User: The target is a DUF1840 domain-containing protein from Comamonadaceae.

Target sequence: MLYKFKSKVASDVIMLEPNGRQILALWGRTGEESLRKGILLAADMPVAISALEEAIAKEEAQRAQAALEAQEKGEDTTPTGVSLRQRATPLLDMARRSMAAGKDITWGV

Starting binder sequence: MSLIELFEKLNKKEQKKILKKMFEIFKELIKEGDFDDEDKELIKEAEEMFKKDDNPNVVYIFYFLIDLLIKKMNQ

Predicted structure:
């Protein structure tokens, strides 16, 4: 299943289902219906942006600490895969533009 | 330096060139039966975003394709 986030002031953002569910959980959407379709109101963008930024900062701190511990052990510190910041940045851009324009973000509709 | 970091340091012209080649590779993988119908639709959607937009978010599209490859490698 594919998540597609839409706003009138930004290009659509698509995500693999597990990644979209992760983001929606940060926005407090955990019920089956709200995961399937919903709306993030323009008035709620500041809280939604802060939740994403906080989750990104937590992951980066955890990865930085793990990399220091691996380096102290002489282990490989090369990152693998895509980070939360990389996945979430287009949604942050969409949310900031939507907030400035007074527009909502939708999914599943 | 990871492959993702190397891609991020390229200019946009080079990034677009690499994405075009990646979509050609994905199309060959589809032809050989390496992707199911759901993943074919995901790849089609990503390519439409790349082609339709005058200023596509090439770095995001690259991340999306890498996520899809990693998903397939783990199956």
């Amino acid at each position: 299943m594919l998540y597609k986030f839409k706003s009138k002031v930004a290009s659509d953002v698509i995500m693999l289902e597990p990644n979209g569910r992760q983001i929606l959980a940060l926005w407090g959407r955990t019920g089956e219906e709200s995961l399937r379709k919903g709306i993030l109101l323009a008035a709620d963008m500041p809280v939604a942006i802060s939740a994403l930024e906080e989750a990104i900062a937590k992951e980066e701190a955890q990865r930085a600490q793990a990399a220091l511990e691996a380096q102290e052990k002489g282990e490989d510190t090369t990152p693998t895969g895509v980070s939360l910041r990389q996945r979430a940045t287009p949604l942050l851009d969409m949310a900031r533009r939507s907030m400035a324009a007074g527009k909502d973000i939708t999914w599943g509709v | 330096m990871s492959l993702i970091e190397l891609f991020e340091k390229l200019n946009k012209k080079e990034q677009k060139k690499i994405l075009k080649k990646m979509f050609e590779i994905f199309k060959e993988l589809i032809k050989e039966g390496d992707f199911d119908d759901e993943d074919k639709e995901l790849i089609k959607e990503a390519e439409e975003m790349f082609k339709k937009d005058d200023n596509p978010n090439v770095v995001y599209i690259f991340y999306f394709l890498i996520d899809l490859l990693i998903k397939k490698m783990n199956q």

Reply: All structures and binding effects here are computed estimates that await experimental testing.

User: The first design changes binder Leu42 to Tyr and Tyr63 to Thr. Leu42 in helix 3 rests on target Leu2, and Tyr63 in helix 4 on target Val82 and Gln86. Does it retain less affinity than the starting binder?

Reply: Yes, it is predicted to retain less, and the model cannot place it reliably. Tyrosine may crowd position 42, or threonine may cover too little at 63, but the effects cannot be separated. The starting binder remains the current lead.

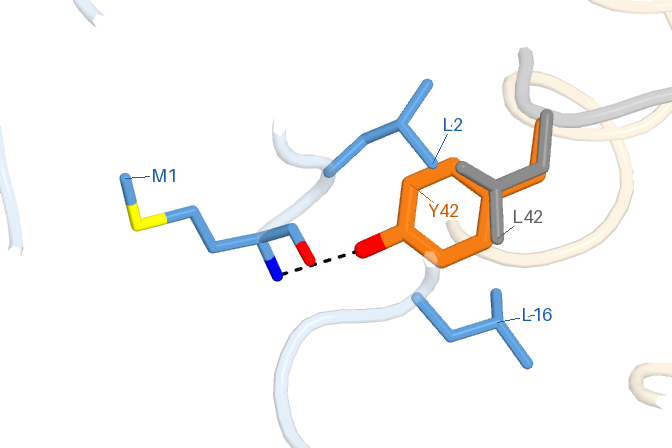
Binder Leu42 to Tyr beside target Met1, Leu2 and Leu16, with the old side chain gray, the new one orange and target residues blue. Here and below, any dashes link polar atoms that lie close in one sampled model; the text follows the consensus of the predictions, so the two can differ.

User: Binder Asp67 in helix 4 hydrogen bonds to target Asn19, touches Val82 and forms a salt bridge with Arg87. Should Asp67 to Tyr be avoided?

Reply: Yes, predicted binding drops sharply, with no dependable bound structure. A bulky, neutral ring probably cannot replace a small carboxylate serving two polar partners.

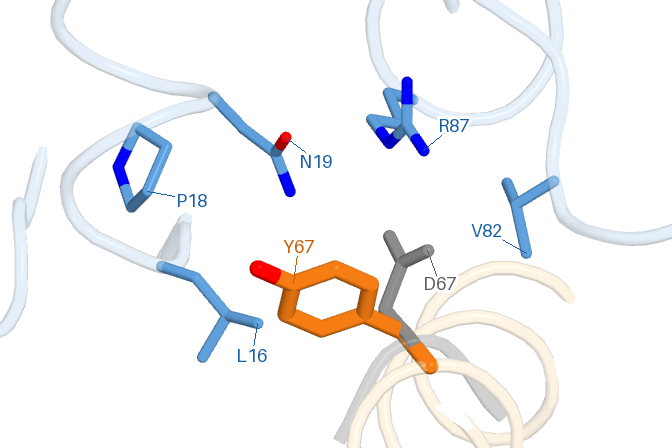
Binder Asp67 to Tyr, overlaid on the earlier pose, near target Leu16, Asn19, Val82 and Arg87.

User: Binder Glu48 in helix 3 has no lasting contact with the target. Does binding survive Glu48 to Asp intact?

Reply: Yes, and it is predicted to improve, making this design the current lead. The shorter acid makes no lasting contact either, though binder Tyr60 now leans on target Arg87. Any benefit seems indirect, and the contacts do not establish its cause.

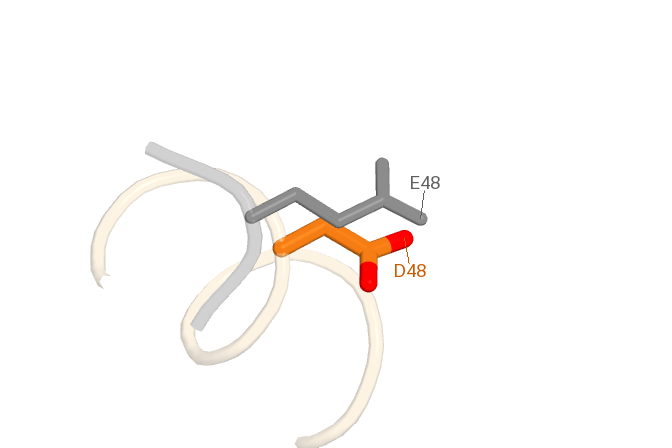
Binder Glu48 to Asp, with no target residue close enough to draw.

User: Next come binder Asp53 to Gly and Asp67 to His. Asp53, in a loop, grazes target Ser11, while Asp67 engages target Asn19, Val82 and Arg87. Does the pair retain less affinity than the current lead?

Reply: Yes, far less in the prediction, and its placement is uncertain. Histidine lacks the negative charge that pairs with Arg87, a plausible cause, although glycine might also loosen the loop.

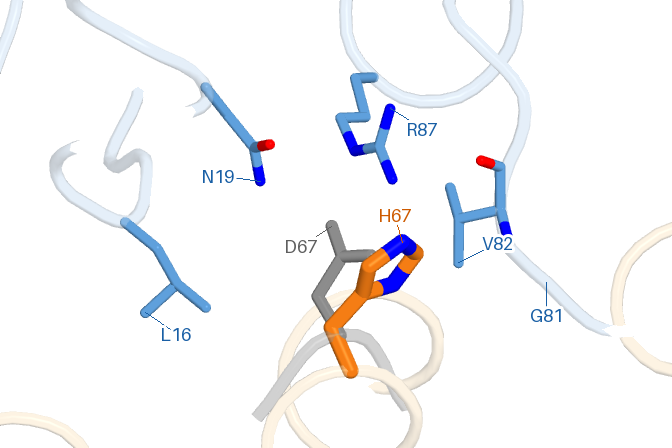
Binder Asp67 to His, overlaid on the earlier pose, near target Asn19, Val82 and Arg87.

User: Binder Glu8 in helix 1 hydrogen bonds to target Gln86, and Asp67 still holds target Asn19 and Arg87. Should Glu8 to Ser with Asp67 to Gly be avoided?

Reply: Yes, computed binding falls steeply, again without a trustworthy pose. Serine may be too short to reach Gln86, while glycine removes the carboxylate and can destabilize a helix. Losing Asp67 is the common thread in three large setbacks, though Glu8's share here is unknown.

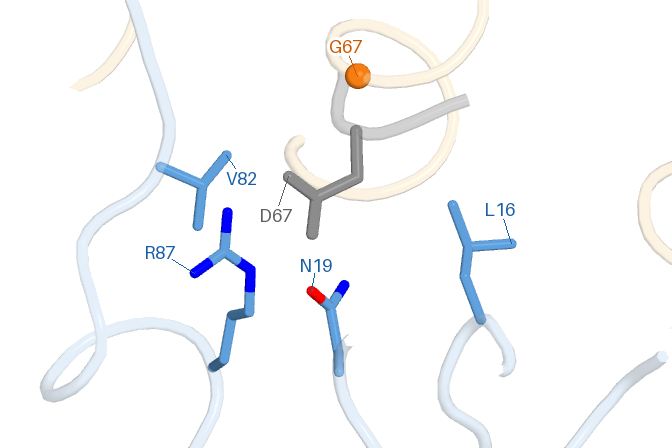
Binder Asp67 to Gly, overlaid on the earlier pose, near target Asn19, Val82 and Arg87.

User: Binder Asn55, in a loop, has no stable target contact. Tyr60 in helix 4 touches target Val13, Ile14, Arg87 and Pro90, and hydrogen bonds to the Ile14 backbone. Does binding survive Asn55 to Glu with Tyr60 to Val?

Reply: Yes, and the predicted improvement is large, so this becomes the current lead. Glu55 makes a backbone hydrogen bond with target Ser11. Val60 keeps Val13, Ile14 and Pro90 but gives up Arg87 and the hydrogen bond.

Nearby, binder Leu42 trades target Leu16 for Met1, Glu45 leaves target Ile14, and Met49 reaches target Asp12, which also comes near the like-charged binder Asp53. A smaller residue at 60 may let the binder settle differently, but either mutation could account for the gain.

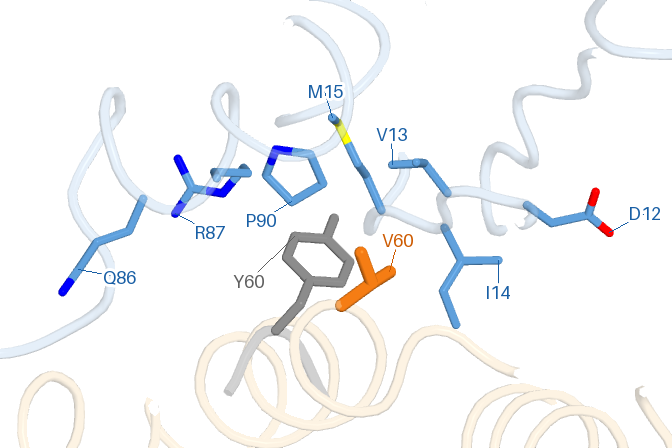
Binder Tyr60 to Val near target Val13, Ile14, Arg87 and Pro90.

User: Binder Glu38 in helix 3 hydrogen bonds to the backbone of target Met1. Does Glu38 to Leu retain less affinity?

Reply: No, predicted affinity is about the same, and the current lead stays. Leucine only brushes Met1, suggesting that the hydrogen bond is dispensable.

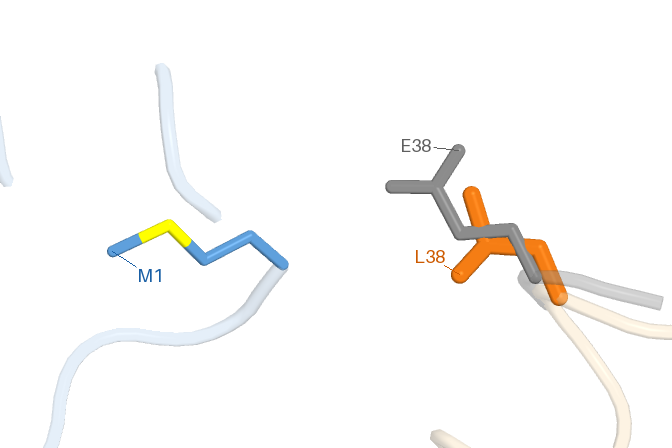
Binder Glu38 to Leu beside target Met1.

User: Binder Ile70 in helix 4 makes only glancing contact with target Gly81. Should Ile70 to Tyr be avoided?

Reply: Not necessarily; it is predicted to be neutral and is not carried forward. Tyrosine lies against target Thr80 and Gly81 and hydrogen bonds to the Gly81 backbone. Contacts with this possibly flexible loop seem to add little.

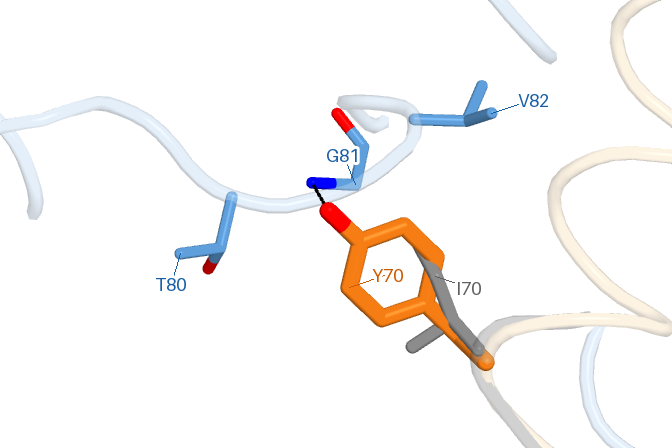
Binder Ile70 to Tyr beside target Thr80, Gly81 and Val82.

User: Binder Glu45 in helix 3 rests against target Leu2. Does binding survive Glu45 to Asp intact?

Reply: Yes, essentially intact in the model, leaving the current lead in place. Aspartate keeps the charge but hardly reaches Leu2, so that packing probably contributes little.

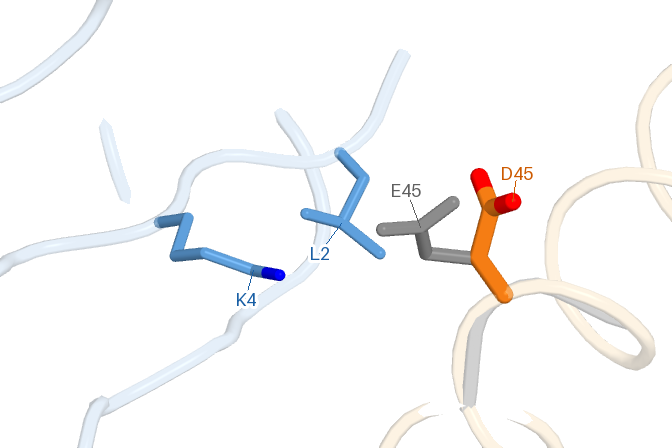
Binder Glu45 to Asp beside target Leu2 and Lys4.

User: Now take binder Glu5 to Ser with Phe64 to Tyr. Glu5 in helix 1 skims target Gln86, and Phe64 in helix 4 nestles against target Leu2, Ile14, Met15 and Leu16. Does this design retain less affinity?

Reply: Yes, much less is predicted. Ser5 still skims Gln86, but Tyr64 keeps only Leu16. Binder Ile4 also loses target Gly81, Glu8 loses its bond to Gln86, and Asp53 moves away from target Asp12. The added hydroxyl probably fits poorly in this nonpolar patch and shifts the binder, though Ser5 may contribute.

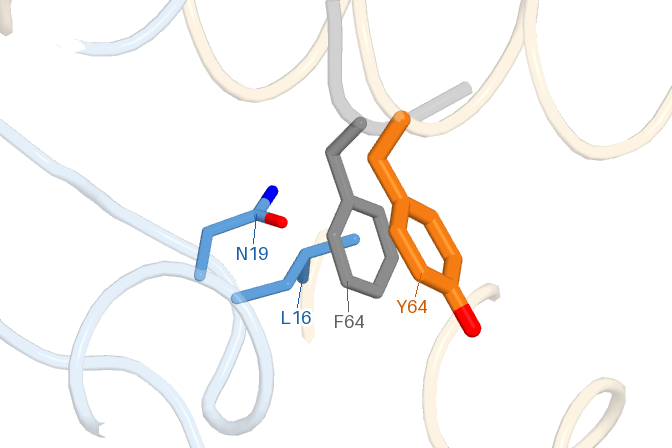
Binder Phe64 to Tyr near target Leu16 and Asn19, with the old binder overlaid on the new pose.

User: Should Phe64 to Leu, on its own against those same four target residues, be avoided?

Reply: Yes, modeled binding drops. Leucine reaches all four, and binder Leu68 picks up target Leu16. However, binder Leu42, Met49 and Asp67 lose their packing on target Met1, Asp12 and Val82, respectively. The smaller side chain likely fills the space less well than a flat ring.

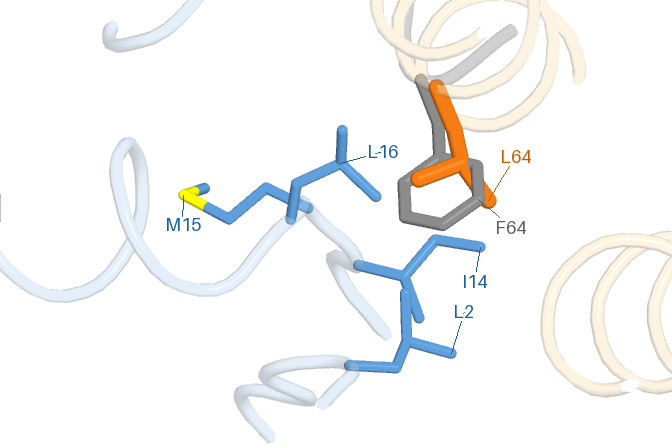
Binder Phe64 to Leu among target Leu2, Ile14, Met15 and Leu16.

User: Back at binder Glu38, which bonds to the target Met1 backbone, does binding survive Glu38 to Arg intact?

Reply: No, it is predicted to weaken. Arginine scarcely touches Met1, but that was also true of the tolerated leucine. Its positive charge may be unwelcome near the target's amino terminus.

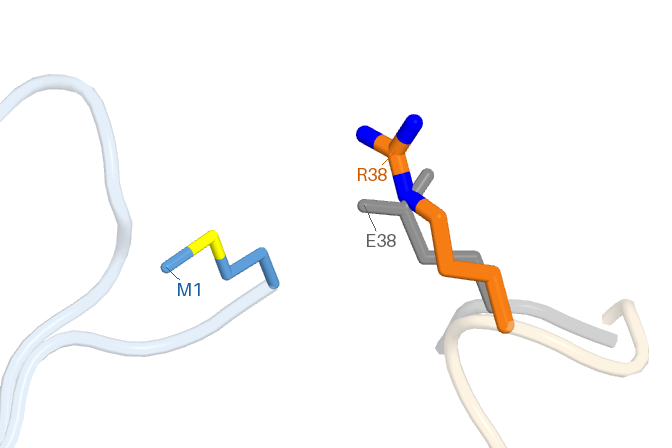
Binder Glu38 to Arg beside target Met1.

User: Does binder Glu45 to Trp, replacing the acid that lies on target Leu2, retain less affinity?

Reply: Yes, the computed loss is large. Tryptophan still lies on Leu2, so the contacts do not explain it. Since aspartate is tolerated, the cause could be excess bulk or the loss of negative charge near target Lys4.

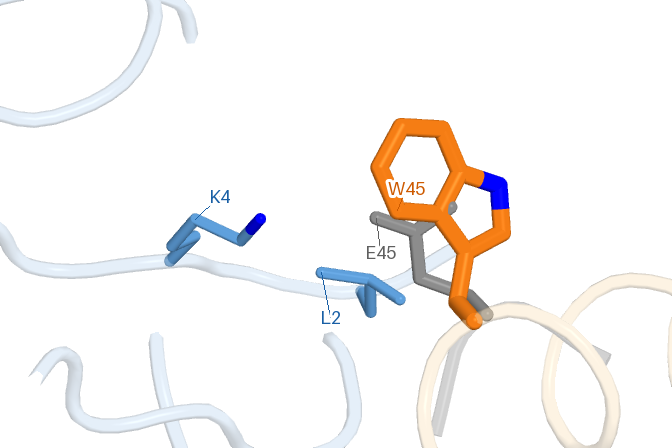
Binder Glu45 to Trp beside target Leu2 and Lys4.

User: Binder Val60 sits against target Val13, Ile14 and Pro90. Should Val60 to Asn be avoided?

Reply: No, it boosts predicted binding and becomes the current lead. Asparagine keeps Val13 and Pro90 and hydrogen bonds to the Ile14 backbone, while binder Met49 gains target Lys4. It likely combines a compact size with the backbone bond that tyrosine offered.

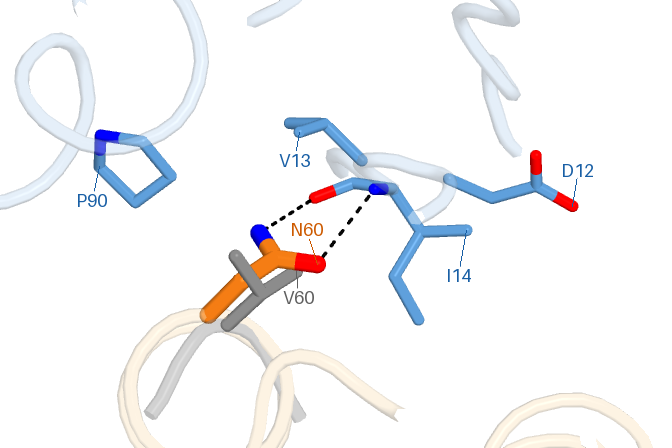
Binder Val60 to Asn near target Asp12, Val13, Ile14 and Pro90.

User: Binder Leu42 now touches target Met1 and Leu2. Does binding survive Leu42 to Gln intact?

Reply: Yes, it is expected to stay about level, so the current lead is kept. Glutamine still touches Leu2 and hydrogen bonds to the Met1 backbone. Binder Glu45 gains packing on target Lys4, and Lys71 on target Leu16. These additions may simply offset the loss of a nonpolar side chain.

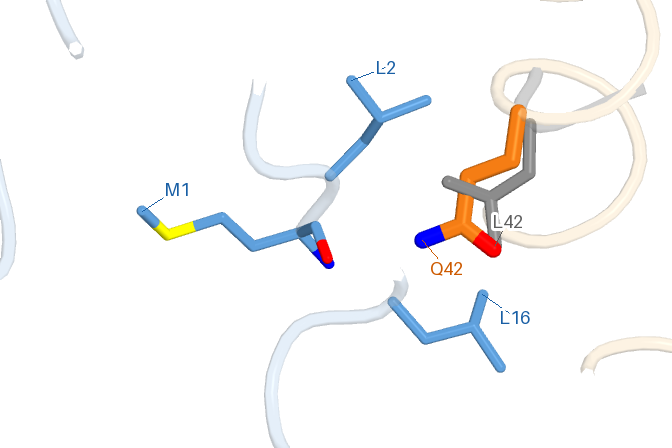
Binder Leu42 to Gln near target Met1, Leu2 and Leu16.

User: With binder Phe64 still against target Leu2, Ile14, Met15 and Leu16, does Phe64 to Ile retain less affinity?

Reply: Yes, far less by prediction. Isoleucine misses Leu2, binder Leu42 and Met49 lose target Met1 and Lys4, and binder Glu38 approaches the like-charged target Glu17. Branching close to the backbone probably makes it a poorer substitute for the ring than leucine.

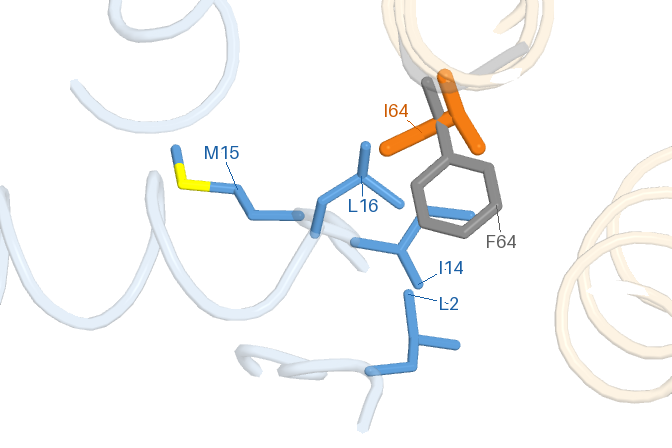
Binder Phe64 to Ile among target Leu2, Ile14, Met15 and Leu16.

User: Which design is best overall, and what does this target want?

Reply: The best carries Glu48 to Asp, Asn55 to Glu and Tyr60 to Asn. It is predicted to bind far better than the starting binder, with a confidently modeled interface.

Final binder sequence: MSLIELFEKLNKKEQKKILKKMFEIFKELIKEGDFDDEDKELIKEAEDMFKKDDEPNVVNIFYFLIDLLIKKMNQ

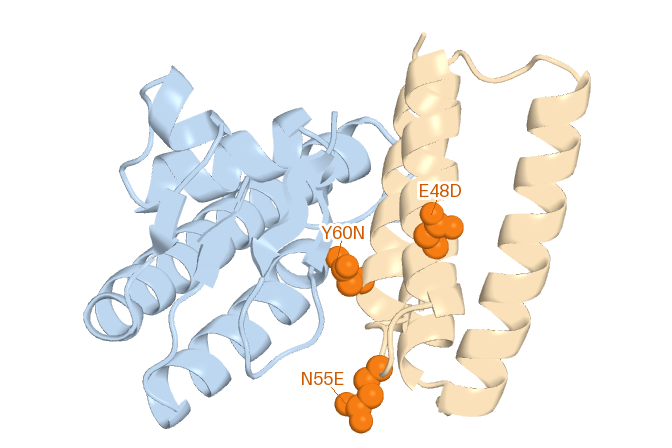
The final complex, with the target pale blue, the binder pale orange and side chains that differ from the start as orange spheres.

The predictions favor a binder anchored by helix 4: a phenylalanine ring at 64 against target Leu2, Ile14, Met15 and Leu16, and a small acid at 67 for target Asn19 and Arg87. At 60, they favor a compact side chain that can hydrogen bond to the target Ile14 backbone. Binder Tyr63 covers target Val82, Gln86 and Pro90, Glu8 bonds to Gln86, and Glu55 meets target Ser11, though none is tested alone. Asp48 appears to help indirectly.

The edges are more forgiving, accepting leucine at 38, glutamine at 42, aspartate at 45 and tyrosine at 70 without predicted gain. The models argue against arginine at 38, tryptophan at 45, and replacing either Phe64 or Asp67.